User: What is the target, and where does the binder sit on it?

Expert: It is POP5 from Vairimorpha, a protein subunit of ribonucleases P and MRP. The binder, a nanobody, is modelled against a strand and neighbouring helices. Structures and outcomes here are all computed, and no measurement confirms that binding moves in the predicted direction.

User: Here are the sequences, each numbered sequentially, without an antibody numbering scheme.

Target: MTVRKYRYISFSYSLLEGKNVSLENSIISIIRDKVNENFGEHVLYRLQNLALLEYLHENNIFVIRVDRDICKFILFSLVSVGQINGMKVNFKILFVSGIYKKLLKRLRDSISKPENKNIC

Starting nanobody: QVQLQESGGGLVQAGGSLRLSCTTSGLGSSIEADSWFRQAPGEEREFVGAISRRGGYTDYADSVKGRFTISRDNAKNTFYLQMNSLKTEDTAVYYCAANHNLLKYDEEDGVYWGQGTQVTVSS

The two are predicted to dock like this:
Amino acid sequence: MTVRKYRYISFSYSLLEGKNVSLENSIISIIRDKVNENFGEHVLYRLQNLALLEYLHENNIFVIRVDRDICKFILFSLVSVGQINGMKVNFKILFVSGIYKKLLKRLRDSISKPENKNIC
Amino acid sequence: QVQLQESGGGLVQAGGSLRLSCTTSGLGSSIEADSWFRQAPGEEREFVGAISRRGGYTDYADSVKGRFTISRDNAKNTFYLQMNSLKTEDTAVYYCAANHNLLKYDEEDGVYWGQGTQVTVSS
Repeated sequence: MTVRKYRYISFSYSLLEGKNVSLENSIISIIRDKVNENFGEHVLYRLQNLALLEYLHENNIFVIRVDRDICKFILFSLVSVGQINGMKVNFKILFVSGIYKKLLKRLRDSISKPENKNIC
Repeated sequence: QVQLQESGGGLVQAGGSLRLSCTTSGLGSSIEADSWFRQAPGEEREFVGAISRRGGYTDYADSVKGRFTISRDNAKNTFYLQMNSLKTEDTAVYYCAANHNLLKYDEEDGVYWGQGTQVTVSS
């Protein structure tokens, strides 16, 4: 019997100085490299279920899947990245959930956002 | 040029099955979701289901949940709607759609549409 053991992390990135470079093909390696830098190989080898699920290109939002027990290492590593190949970058954690559909709902609600005073 | 073409529609008896195909061309890497909609005569077009382009995550309208399944074959640039346990209420023109925004997969605005294919379910 499989117990739920994944977390879904949504996060955005911005490249400082106004650059518009896609990180779609590099984001997983960026995360793996930072985890190795911060925590070493014993944590790095536990990332076998790290996967890029979605890239929302309009907002530079990624959704990744991680094992529940390594989620904290991923979160710390993401916020600790300051540069990629000399380009200053800012990663921002948006939402974390054990249920992908719930994460998507939170993202949809956040984008329709602050000018709307209705409660949904 | 972005083009979507449905195929596989037709006449089927209630309780039967049918598989629709949507072949896509000219879609850039910015497409994030593939969707099916349907429209019965005199009714508004309604969402049937969607699949996310990268992660394969699916969602369905309550009226078809458990009976319909969406899948993709990236090698053929094609996504499918498998319709099982068909009811006369499923009779409609079925449209495939491609959406630039995964967060709006059930919306009609800002999508590329196919021409539609007729599905008729007889009692």

What holds them together?

Expert: The binder's CDR2 lies along target strand residues L52 to E54, and its CDR1 reaches target H57. In CDR3, binder L102 and L103 rest against target L56. Salt bridges link the binder to target E24, K101 and R108.

User: What does the nanobody mutant D59Y/L102Y/D106Q do?

Expert: The modelled interaction gets much weaker, with no reliable pose. Binder D59 and D106 lose the charges that pair with target K101 and R108, while a larger ring replaces L102 against target E54 and L56. Any of these could be responsible.

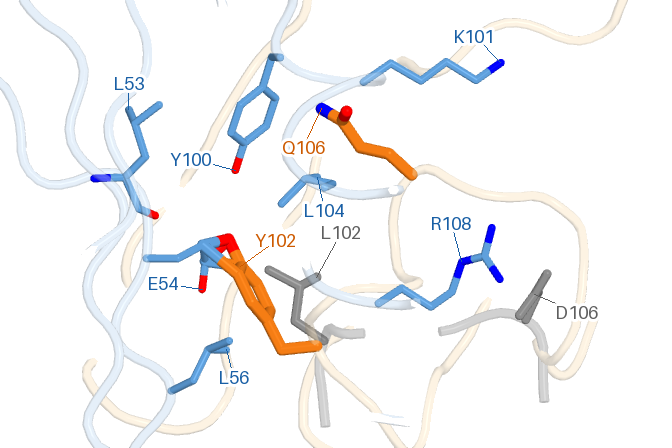
Binder L102Y/D106Q near target E54, L56 and R108, with old side chains gray, new ones orange and target residues blue. These views use one predicted model apiece and draw its polar contacts as dashes; the text goes by what most predictions agree on, which may be fewer bonds.

User: And R54K/N101F/L103F?

Expert: Much weaker than the start, and the model cannot place it confidently. Binder R54 normally pairs with target E24, N101 grazes target E58, and L103 nestles among target L56, L107, R108 and I111. Lysine keeps the charge and phenylalanine the hydrophobicity, so shape may matter, but the effects cannot be separated.

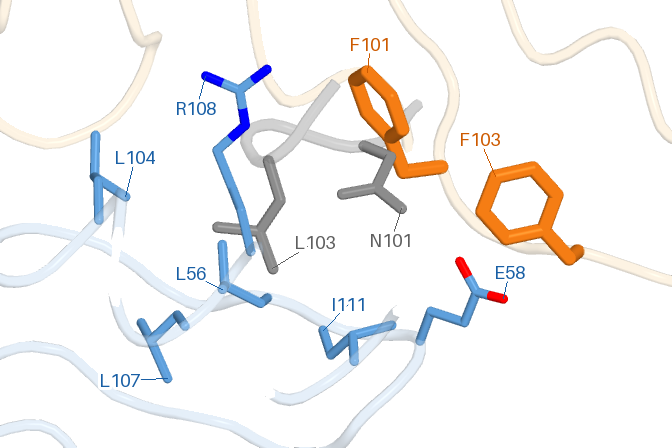
Binder L103F/N101F overlaid on the earlier pose, near target L56, E58 and L107.

User: What about E32D/D34N/G56S, in CDR1 and CDR2?

Expert: The modelled interaction gets stronger, making this the running best. Binder D32 keeps glutamate's backbone hydrogen bond to target H57 and adds another to that residue. Binder N34, like the aspartate, makes no lasting contact. Where glycine had none either, binder S56 hydrogen-bonds to target E54, Y100 and the L53 backbone.

Binder G55 gives up its bond to target L53, while binder R53 gains a salt bridge to target E24. The richer polar network plausibly helps, though no single mutation can take the credit.

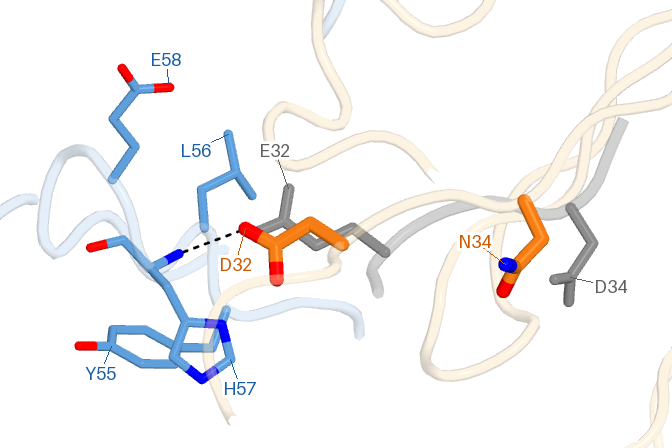
Binder E32D/D34N near target L56, H57 and E58.

User: From that design, what does R53L do in CDR2?

Expert: It makes the modelled interaction much weaker. Binder R53 pairs with target E24, hydrogen-bonds to the target's Y55 backbone and leans on its H57. Leucine holds none of these contacts, and binder D32, S52 and R54 also lose some, suggesting that arginine steadies its neighbours.

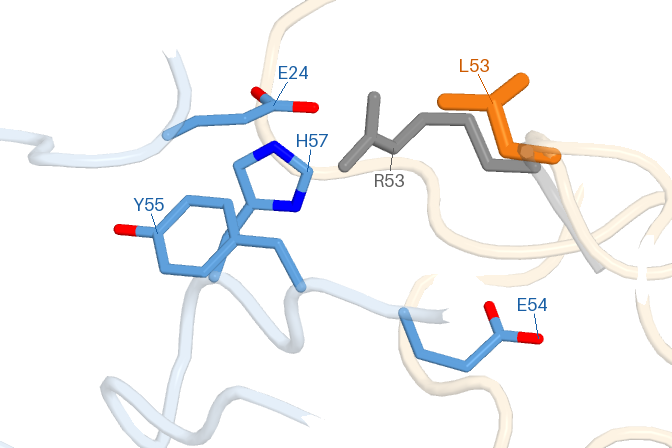
Binder R53L near target E24, Y55 and H57.

User: How does S29D/N101R/D106K fare?

Expert: The predicted interaction is far weaker, without a dependable pose. In the running best, binder S29 and N101 hydrogen-bond to target H57 and E58 respectively, and binder D106 pairs with target R108. Lysine could repel that arginine, but all three mutations alter charge.

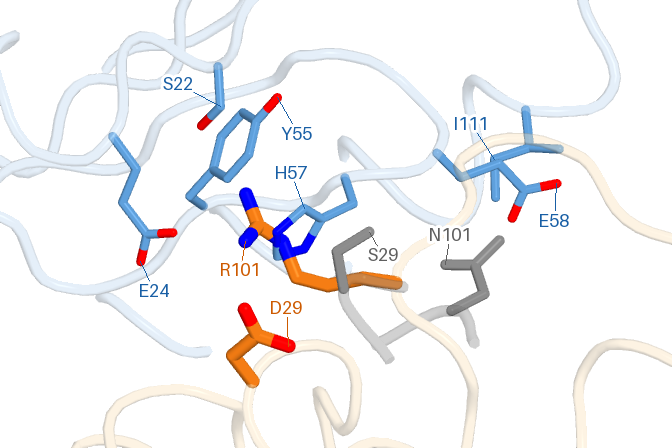
Binder N101R/S29D overlaid on the earlier pose, near target H57 and E58.

User: What happens with R53H?

Expert: The modelled interaction weakens. Histidine only brushes target E54, giving up arginine's links to target E24, Y55 and H57. It is polar, but probably too short and too seldom charged to substitute.

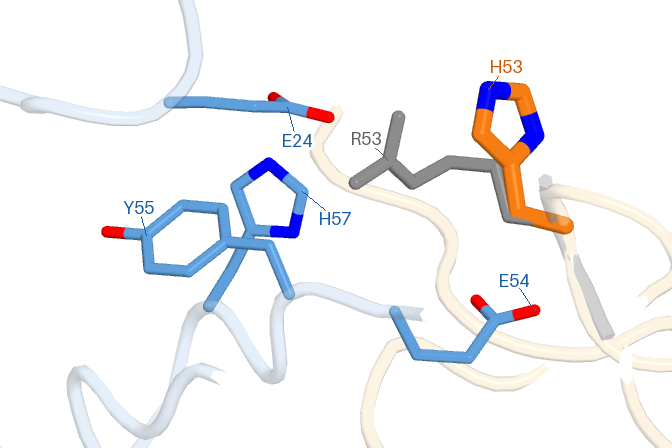
Binder R53H near target E24, E54 and H57.

User: And R53S/Y105S/E107S?

Expert: Here the modelled interaction gets far weaker, and its geometry is uncertain. The serines remove binder R53's salt bridge to target E24, binder E107's to target R108, and binder Y105's light touch on R108. Losing R53 fits the single mutants, though the CDR3 changes may contribute.

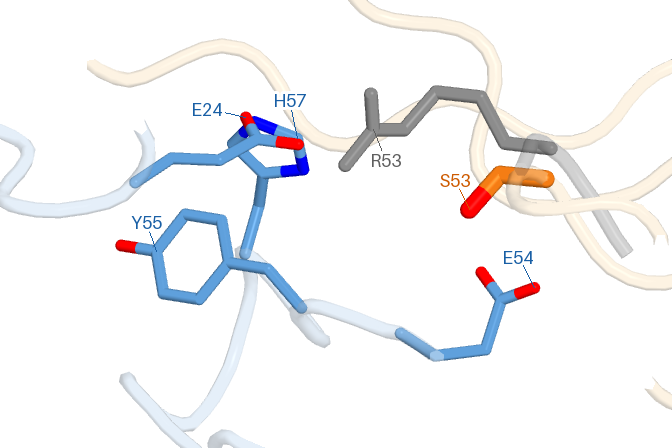
Binder R53S overlaid on the earlier pose, near target E24 and Y55.

User: What does S56K do in CDR2?

Expert: It greatly weakens the modelled interaction, and no convincing pose emerges. Binder S56 fits closely against target L53, E54 and Y100. Lysine might seem to suit the acidic E54, but its long chain probably cannot fit where the small hydroxyl bonds.

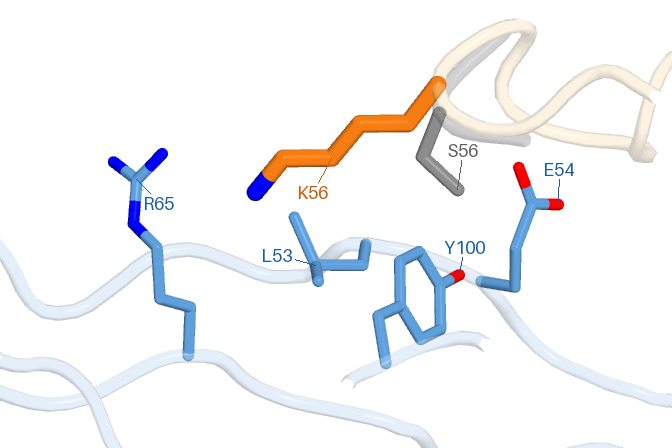
Binder S56K overlaid on the earlier pose, near target L53, E54 and Y100.

User: And D106Y, in CDR3?

Expert: The modelled interaction is weaker. Aspartate's salt bridge to target R108 becomes a glancing tyrosine contact, and binder D32, S52 and R54 shed contacts too. A neutral ring seems a poor replacement for the charge pair.

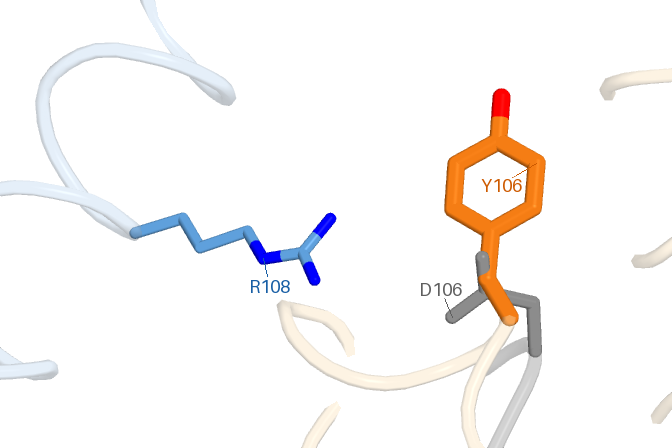
Binder D106Y beside target R108.

User: What about S30T/S52L/R53F?

Expert: A much weaker interaction is predicted, with no trustworthy pose. Binder S30 only skims target H57, but S52 hydrogen-bonds to target E54 and R53 pairs with target E24. Leucine and phenylalanine cannot supply those side-chain bonds, a likely cost shared in unknown proportions.

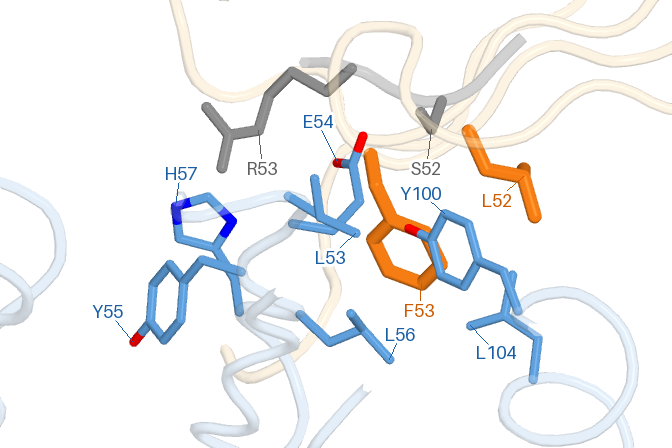
Binder R53F/S52L overlaid on the earlier pose, near target E54, Y55 and H57.

User: How does K104F in CDR3 compare?

Expert: It strengthens the modelled interaction and joins E32D/D34N/G56S in the running best. The lysine has no stable contact, whereas phenylalanine lies against target R108 and K113. Binder L102 and L103 also gain packing on target L104, although binder D32 leaves target L56. The ring probably covers the nonpolar stems of the two basic side chains while removing a like charge beside them.

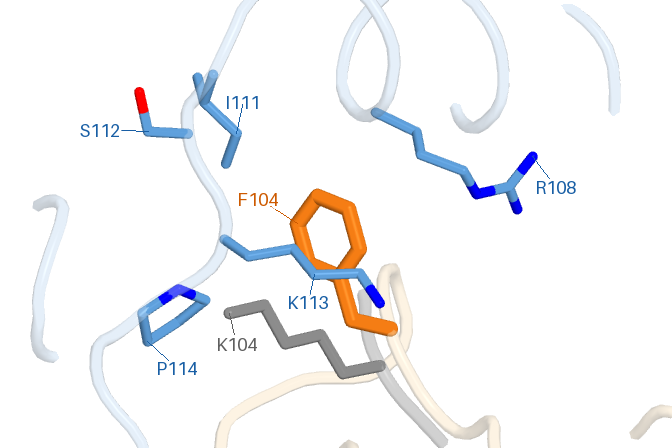
Binder K104F near target R108 and K113.

User: On that background, what does R54N do in CDR2?

Expert: The modelled interaction becomes much weaker, and the placement is unreliable. Binder R54 stretches along target L52, L53 and E54 and pairs with target E24. Short, neutral asparagine presumably provides neither the reach nor the charge.

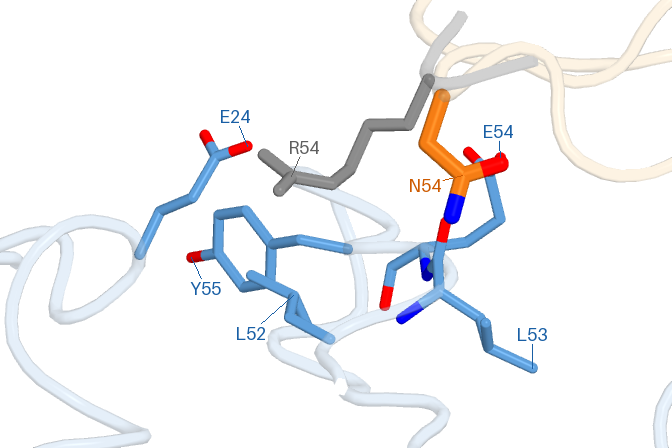
Binder R54N overlaid on the earlier pose, near target E24, L52 and L53.

User: And H100L, in CDR3?

Expert: Far weaker in the model, with no settled pose. Binder H100 hydrogen-bonds to target E58, which leucine's side chain cannot do. That bond alone may not explain so large a drop.

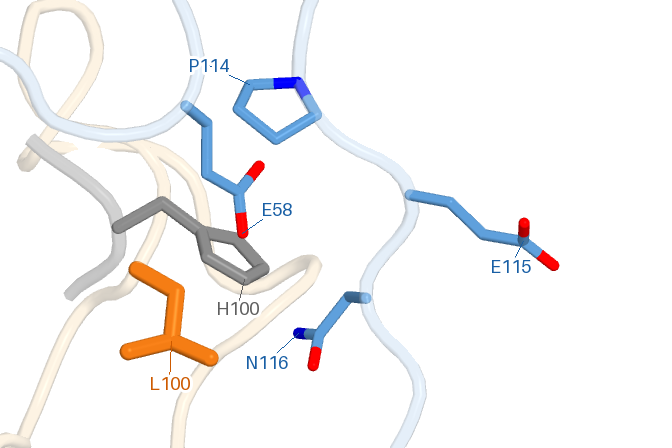
Binder H100L overlaid on the earlier pose, near target E58.

User: What comes of R54P/S56G/L103Y?

Expert: The modelled interaction weakens sharply, leaving the pose in doubt. Proline removes binder R54's charge and backbone NH beside the target strand, and glycine removes binder S56's hydroxyl. Tyrosine may crowd binder L103's place among target L56, L104, L107 and R108. Their separate costs are unknown.

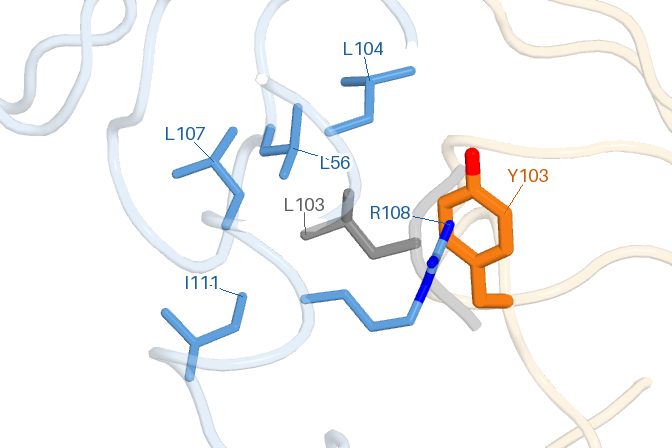
Binder L103Y overlaid on the earlier pose, near target L56, L104 and L107.

User: And S52W/G55V/V111I?

Expert: This gives a much weaker modelled interaction and no credible pose. Binder S52 and the G55 backbone both hydrogen-bond to target E54, while binder V111 has no persistent contact. Added bulk beside E54 is a plausible cause, though no mutation is isolated.

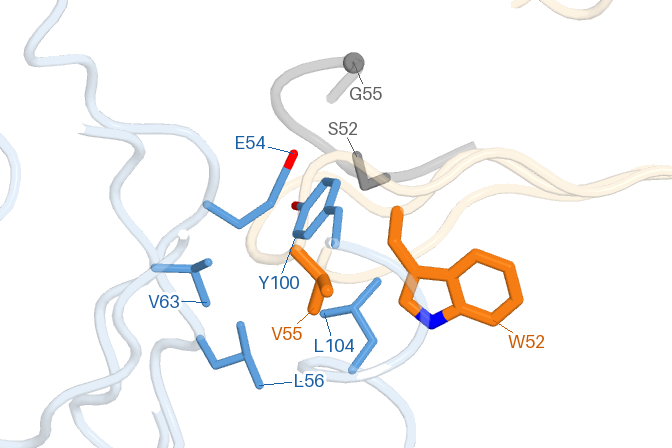
Binder S52W/G55V overlaid on the earlier pose, near target E54, L56 and Y100.

User: What does S30R/R53S/V111A do?

Expert: The modelled interaction gets much weaker. Binder position 30 goes from grazing target E58 to resting on target H57, and position 111 still makes no steady contact. Binder S53 bonds to target E54 but loses arginine's links to target E24 and Y55, while binder R54 and S56 each lose a contact. The new contacts apparently do not compensate.

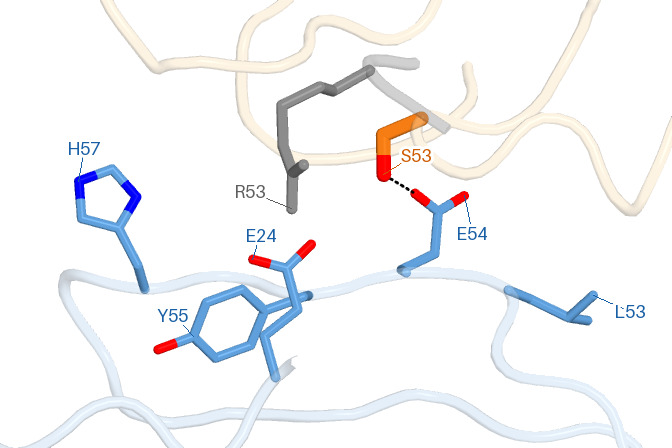
Binder R53S near target E24, E54 and Y55.

User: And F104S?

Expert: Serine leaves the modelled interaction far weaker than the running best. The ring's packing on target R108 and K113 disappears, with nothing in its place. This suggests that phenylalanine contributes through its own surface, beyond simply removing lysine's charge.

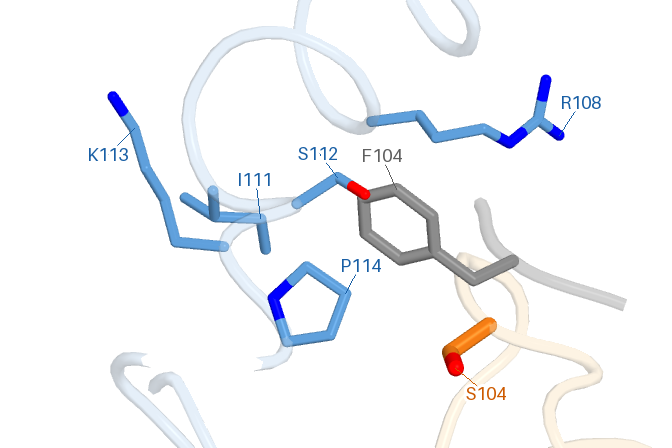
Binder F104S near target R108 and K113.

User: Which design is best overall?

Expert: E32D/D34N/G56S/K104F. Its modelled interaction is much stronger than the start's, and its interface is confidently predicted.

Final nanobody: QVQLQESGGGLVQAGGSLRLSCTTSGLGSSIDANSWFRQAPGEEREFVGAISRRGSYTDYADSVKGRFTISRDNAKNTFYLQMNSLKTEDTAVYYCAANHNLLFYDEEDGVYWGQGTQVTVSS

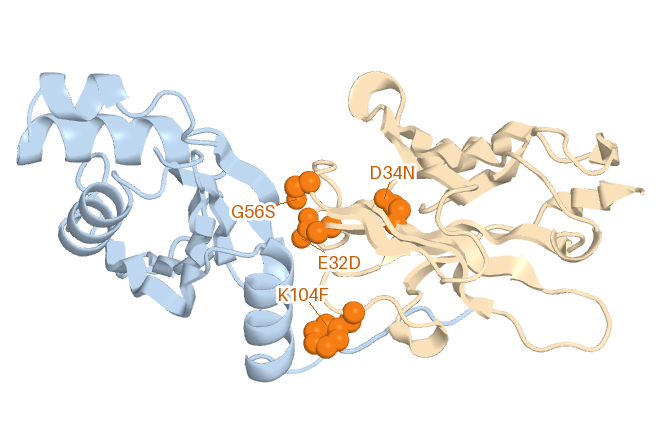
The final complex, with the target pale blue, the binder pale orange and side chains that differ from the start as orange spheres.

User: So what does this target want from a binder?

Expert: The predictions favor arginines at binder 53 and 54, facing target E24, and small residues along the target strand: S52, G55 and S56. Binder D32 and H100 supply hydrogen bonds to target H57 and E58.

They also favor leucines at binder 102 and 103 against target L56 and L104, and phenylalanine at binder 104 over target R108 and K113. Acidic CDR3 residues suit that basic patch: binder E108 and D109 pair with K113 in the final model, and D106 fares better than tyrosine in an earlier design.

They argue against replacing either arginine or H100, putting a long side chain at binder 56, or shrinking F104. Extra bulk at binder 52, 55, 102 and 103 also looks unfavorable, though that evidence comes only from combined mutations.